The site on the phage gp6-like head-tail connector protein of Plebeiobacterium sediminum posed a problem of mixed chemistry: a binder had to cover a largely helical patch of nonpolar side chains while accommodating the glutamates beside them.

Target sequence: MELQDYLPTNQDEEMDVLSDPIAKRARDYFEEVHPVEYLAASFDNTLDQIIIYAVANYNFTCSKHITNGGDTSVADEIAMDSLIKTIEEKIVGLVKY

Starting minibinder, 94 residues: SNLTEAEREQNRENIREILAIFRAIDRSKDRSPAFFDEQRRRIEELRGKAVSDDGRLAVDLLLRFADLMEAGDEAGAQNAQRQIAQTLLRMQKQ

In silico complex, binder last:
């Protein structure tokens, strides 16, 4: 099981991911904590791709934690940390412009 | 990079206010002249606090965004928004 197993492969799957409650949590975090970068990402499909990748990292991390026998009561916290780090990494690409 | 720490702090405050005014204009259903006059008044007040060339440019672009939104020029407003974002990104690095 790899990160790419959690990435959508077509537009219908992308829309499913973007509609997920975790995607909303990702957008809310991104806009609240990095509002300038959020505004900058909003123009092409860049924001959507950042959110898709962040949700994939959430799901991958959550699944890996549980599969390794981790405490399910902290799985969301650990997966959210991974989601947040993903957004911060993708933001670096935005400032290259 | 030639800004003092006080000026960098002022720029961070200005960025927050620019974003607040942008959101007010973008999200409001009120399209009356009185609404836009109030937003332009806020923007002019913010102009007096600018401490850098990019800070002044961001204020000018926000004023243009307000005017374009009032006129219903969606393409122009979107272009102004893009320029605001690019200008704010530069300000954050200063």

The binder met this surface with helices 1 and 4. All structures and binding effects were predicted by computation, not measured. Each trial was compared with the parent sequence, meaning the best design up to that point.

## Trial 1: L19I

In binder helix 1, L19 rested against target P35. L19I left predicted binding flat relative to the parent sequence and was not kept. Isoleucine touched target P35 and V36, and binder R23 met target E31, but these additions apparently counted for little.

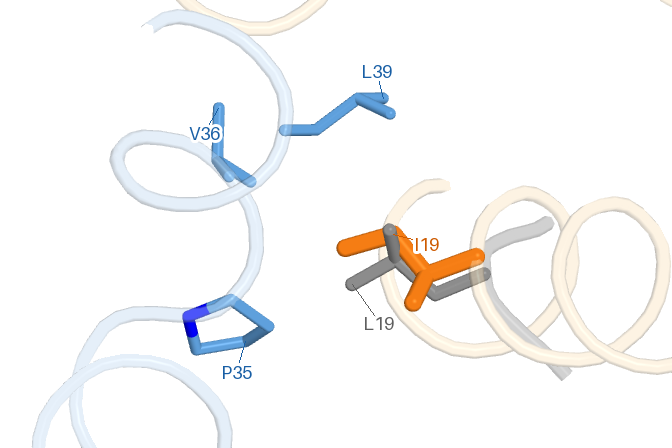
L19I near target P35, V36 and L39, with the old side chain gray, the new one orange and target residues blue. Here and below, any dashes link polar atoms that lie close in one sampled model; the text follows the consensus of the predictions, so the two can differ.

## Trial 2: A85P

In binder helix 4, A85 lay against target L39 and A40. Against the parent sequence, A85P was predicted to lose on binding. Proline also reached target F43, but binder Q81, R82 and K93 gave up contacts. Lacking a backbone amide hydrogen, proline probably disturbed the helix.

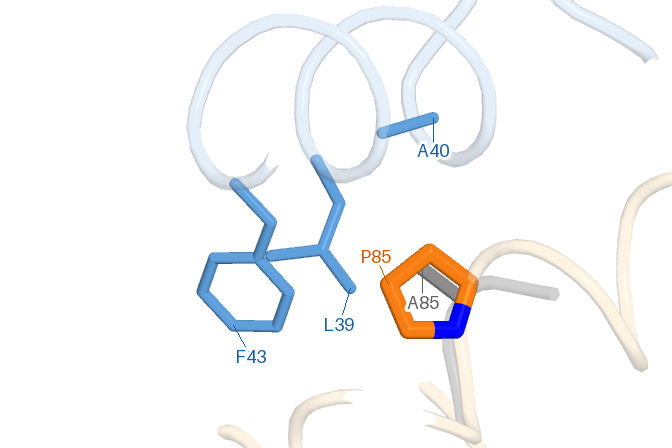
A85P beside target L39, A40 and F43.

## Trial 3: L19I+Q81V+Q92M

Binder L19 touched target P35, Q81 touched target L39 and F43, and Q92 lay on target V36 while hydrogen-bonding to E37. Given these changes, modelled binding dropped. The nonpolar contacts survived, but methionine lost the bond to E37, a plausible cost that this combination did not isolate.

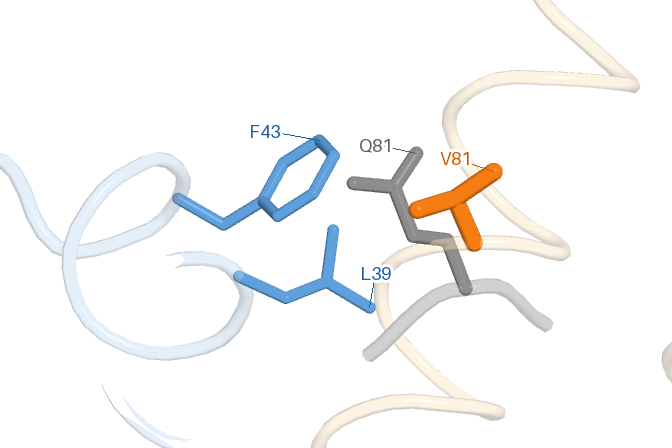
Q81V beside target L39 and F43.

## Trial 4: I84T

Binder I84, in helix 4, only grazed target L39. In terms of predicted binding, I84T was a step backward from the parent sequence. Threonine made no lasting target contact, and binder K93 lost its hydrogen bond to the backbone of target V95. A smaller, polar residue may have supported the binder's own packing less well.

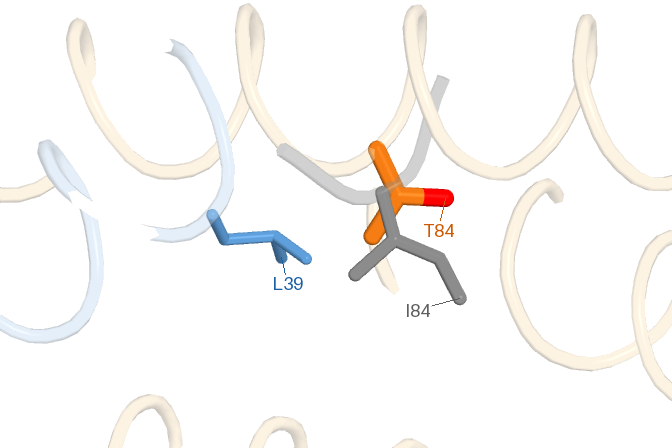
I84T near target L39.

## Trial 5: L19I+Q92M+K93Q

Binder L19 contacted target P35, Q92 engaged target V36 and E37, and K93 leaned on target V95 and bonded to its backbone. These changes sent computed binding down from the parent sequence. The hydrogen bonds to E37 and V95 disappeared, and a new one from binder R23 to the backbone of target E31 seemingly failed to compensate.

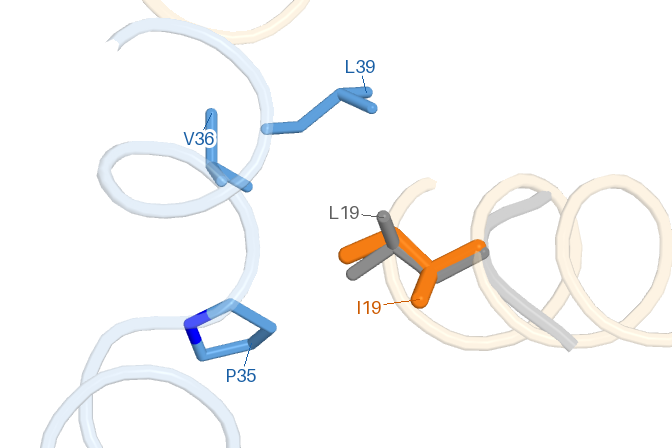
L19I beside target P35, V36 and L39.

## Trial 6: L19N+Q92S+K93R

The same binder positions, facing target P35, V36, E37 and V95, received polar replacements. Against the parent sequence, the variant was predicted to lose heavily on binding. No reliable bound arrangement emerged, so contacts could not explain the result, though asparagine may have suited the nonpolar proline ring poorly.

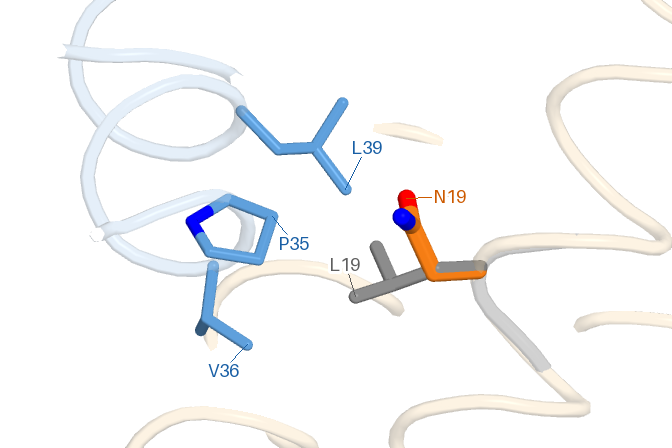
L19N, laid onto the earlier design's pose, near target P35, V36 and L39.

## Trial 7: L19F+F22L+R82K

Binder L19, F22 and R82 covered target P35, L39 and F43, respectively. With all three changed, expected binding fell steeply. The binder could not be placed with confidence. Each change kept its broad chemical class, suggesting that shape mattered, but none could be blamed individually.

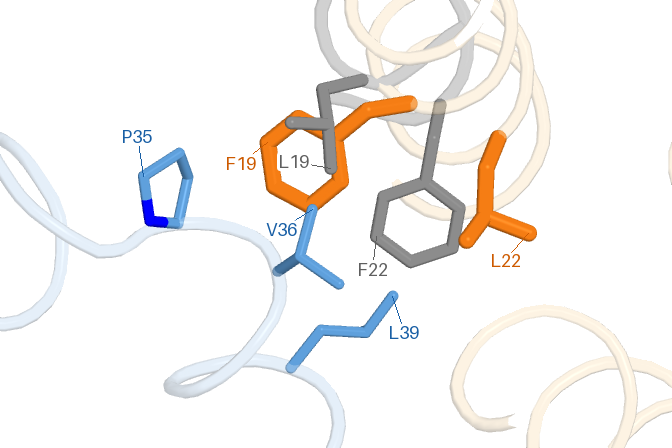
L19F and F22L with target P35, V36 and L39.

## Trial 8: A85I

Binder A85 offered only a methyl group to target L39 and A40. For predicted binding, A85I was an improvement over the parent sequence and was carried forward. Isoleucine held both contacts and extended to target F43, although binder Q81, L89 and K93 shed contacts. It probably filled spare room without proline's cost to the helix.

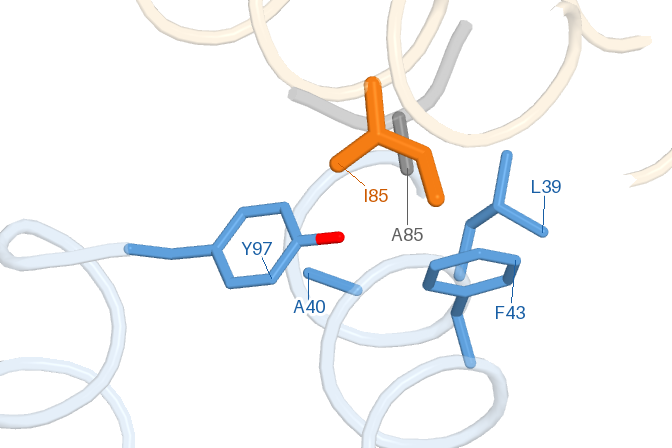
A85I among target L39, A40, F43 and Y97.

## Trial 9: I15V+R23K+L88F

Binder I15 brushed target V36, R23 brushed target E31 and P35, and L88 sat against target V36. These changes took modelled binding far below that of the parent sequence. With no dependable complex to inspect, the cause stayed open; crowding of V36 by phenylalanine was one possibility.

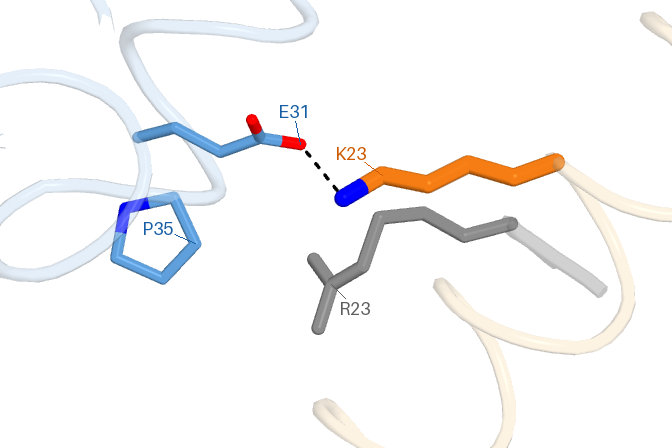
R23K with target E31 and P35.

## Trial 10: Q81V

Binder Q81, a helical turn from I85, now touched only target F43. Q81V was predicted to beat the parent sequence on binding and was kept. Valine retained that contact, presumably offering the ring a better nonpolar partner. The same change had been part of the loss in trial 3, where its companions or the alanine at binder position 85 may have hidden its value.

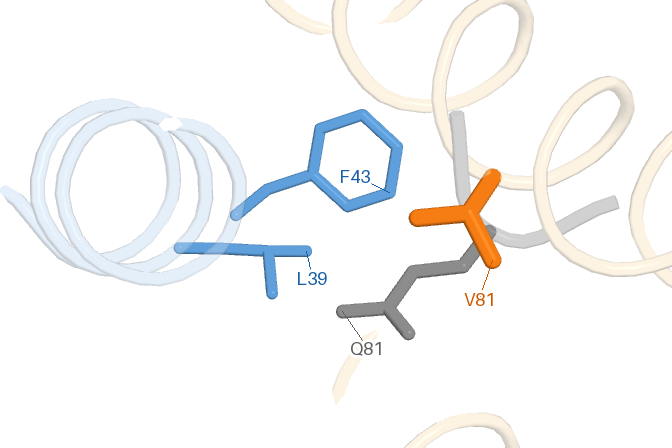
Q81V next to target L39 and F43.

## Trial 11: Q92K

Near the end of binder helix 4, Q92 touched target V36 and hydrogen-bonded to E37. Given Q92K, computed binding dropped. Lysine stayed on V36 and formed a salt bridge with E37, so the contacts did not explain the loss. An exposed ion pair may not have repaid the cost of shedding water.

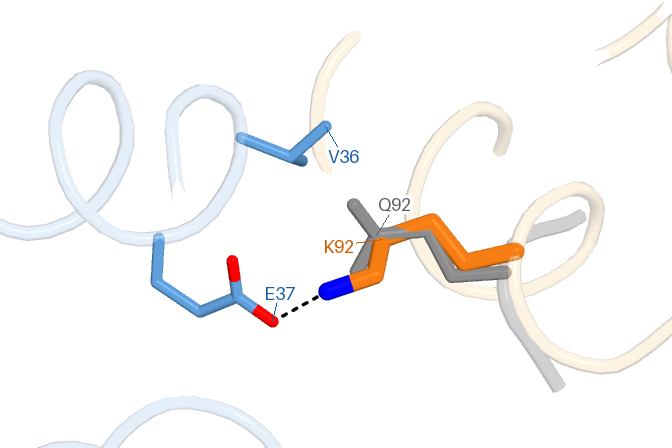
Q92K beside target V36 and E37.

## Trial 12: F22Y+Q78W+L89F

Binder F22 lay on target L39, Q78 skimmed target F43, and L89 touched target V36 and E37. In predicted binding, the combination improved on the parent sequence, and all three changes were retained. Tyrosine stayed on L39, tryptophan settled against F43, and phenylalanine spanned target V36, E37, A40 and Y97. Binder I85 also reached Y97. Broader aromatic coverage probably helped, though no change could be credited alone.

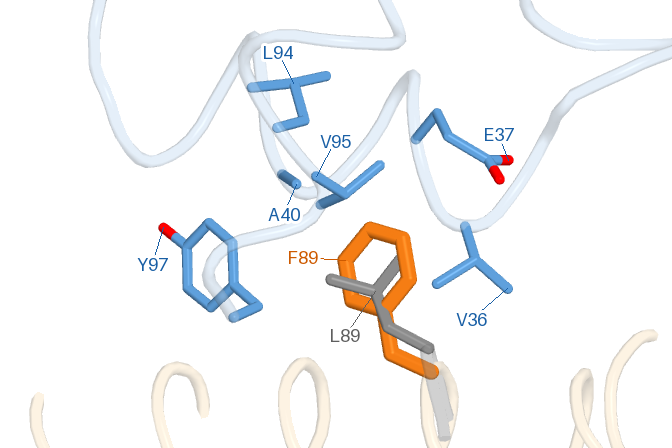
L89F among target V36, E37, A40, L94, V95 and Y97.

## Trial 13: F89Y

Binder F89 bridged target V36, E37 and A40 to the target's loop residue Y97. F89Y brought predicted binding down relative to the parent sequence. Tyrosine touched only target V95, and binder I85 traded Y97 for V95. The added hydroxyl may not have fitted where the plain ring sat.

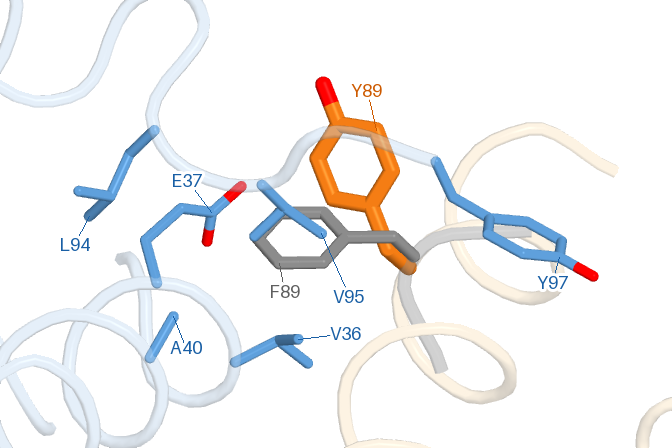
F89Y with target V36, E37, A40, L94, V95 and Y97.

## Trial 14: F89S

F89S removed the binder ring that contacted target V36, E37, A40 and Y97. Against the parent sequence, it was expected to lose on binding. Serine met only target V95, and binder I85 again left Y97 for V95. Similar shifts with a large and a small hydroxyl-bearing residue suggested a need for well-fitted nonpolar bulk.

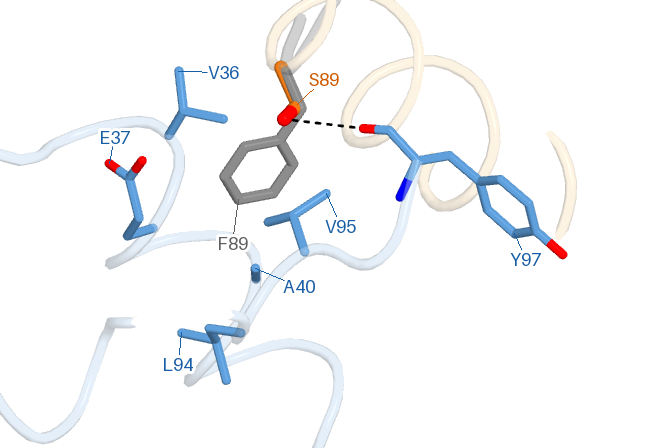
F89S with target V36, E37, A40, L94, V95 and Y97.

## Trial 15: R27H

In binder helix 1, R27 formed a salt bridge with target E31. Given R27H, modelled binding stayed level, and the parent sequence stood. Histidine had no persistent target contact, implying that the bridge contributed little, perhaps because binder R23 also paired with E31 in the parent sequence.

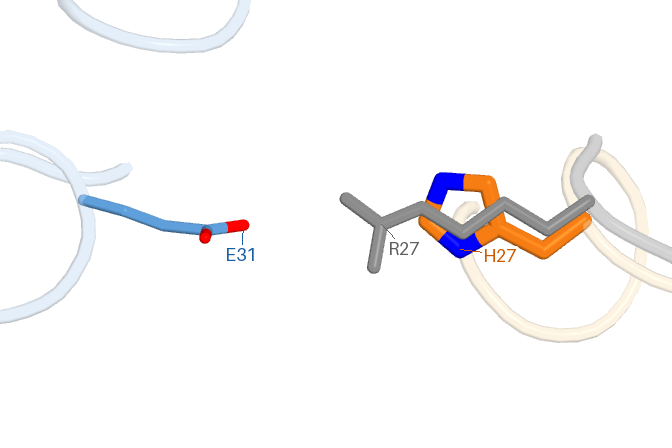
R27H near target E31.

## Trial 16: I85L

Binder I85 nestled among target L39, A40, F43 and Y97. For computed binding, I85L was neither a gain nor a loss relative to the parent sequence, so isoleucine stayed. Leucine reached the same residues, suggesting that aliphatic volume mattered more than the point of branching.

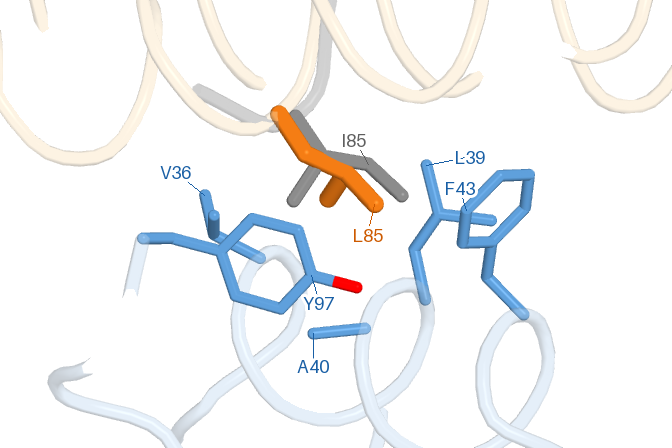
I85L among target V36, L39, A40, F43 and Y97.

## Trial 17: R27Q

R27Q put a neutral amide in place of the binder arginine paired with target E31. Predicted binding was flat against the parent sequence, and the change was not adopted. Glutamine held no stable target contact, again suggesting a dispensable salt bridge.

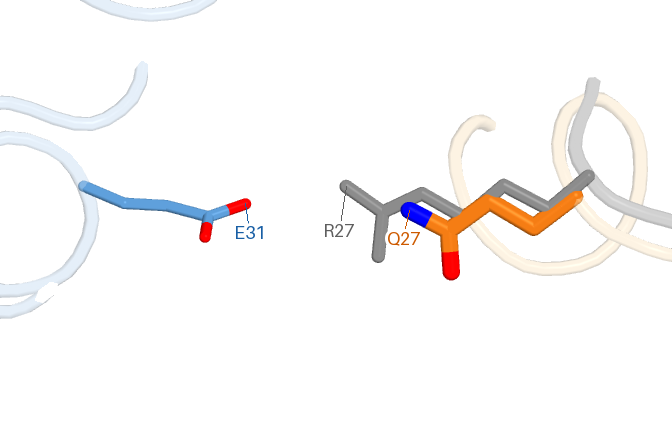
R27Q near target E31.

## What the target wants

The best design came from trial 12 and carried F22Y+Q78W+Q81V+I85 in place of the original alanine (A85I), together with L89F. It was predicted to bind far better than the start, with a confidently modelled interface.

Final sequence: SNLTEAEREQNRENIREILAIYRAIDRSKDRSPAFFDEQRRRIEELRGKAVSDDGRLAVDLLLRFADLMEAGDEAGAWNAVRQIIQTLFRMQKQ

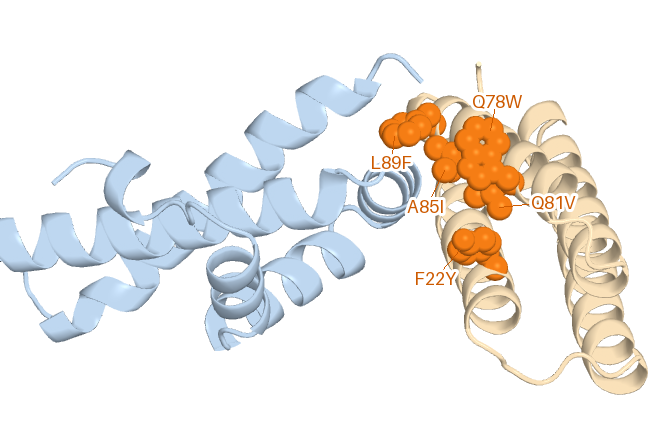
The final complex, with the target pale blue, the binder pale orange and side chains that differ from the start as orange spheres.

The predictions favored a nonpolar face on binder helix 4. The clearest support was for isoleucine or leucine at 85 against target L39, A40, F43 and Y97, valine at 81 against target F43, and phenylalanine at 89 between the target helix and Y97. Binder W78 and Y22 were supported only as part of a combination. Binder L19, R82 and L88 completed the coverage of target P35, F43 and V36, and the large predicted losses each involved one of them, though always alongside other changes.

At the acidic edge, the predictions preferred glutamine to lysine at binder position 92, opposite target E37, while position 27 tolerated losing its salt bridge. They disfavored proline at binder position 85, threonine at 84, and tyrosine or serine at 89. Overall, they favored well-fitted hydrophobic side chains on an intact helix over additional charge pairs.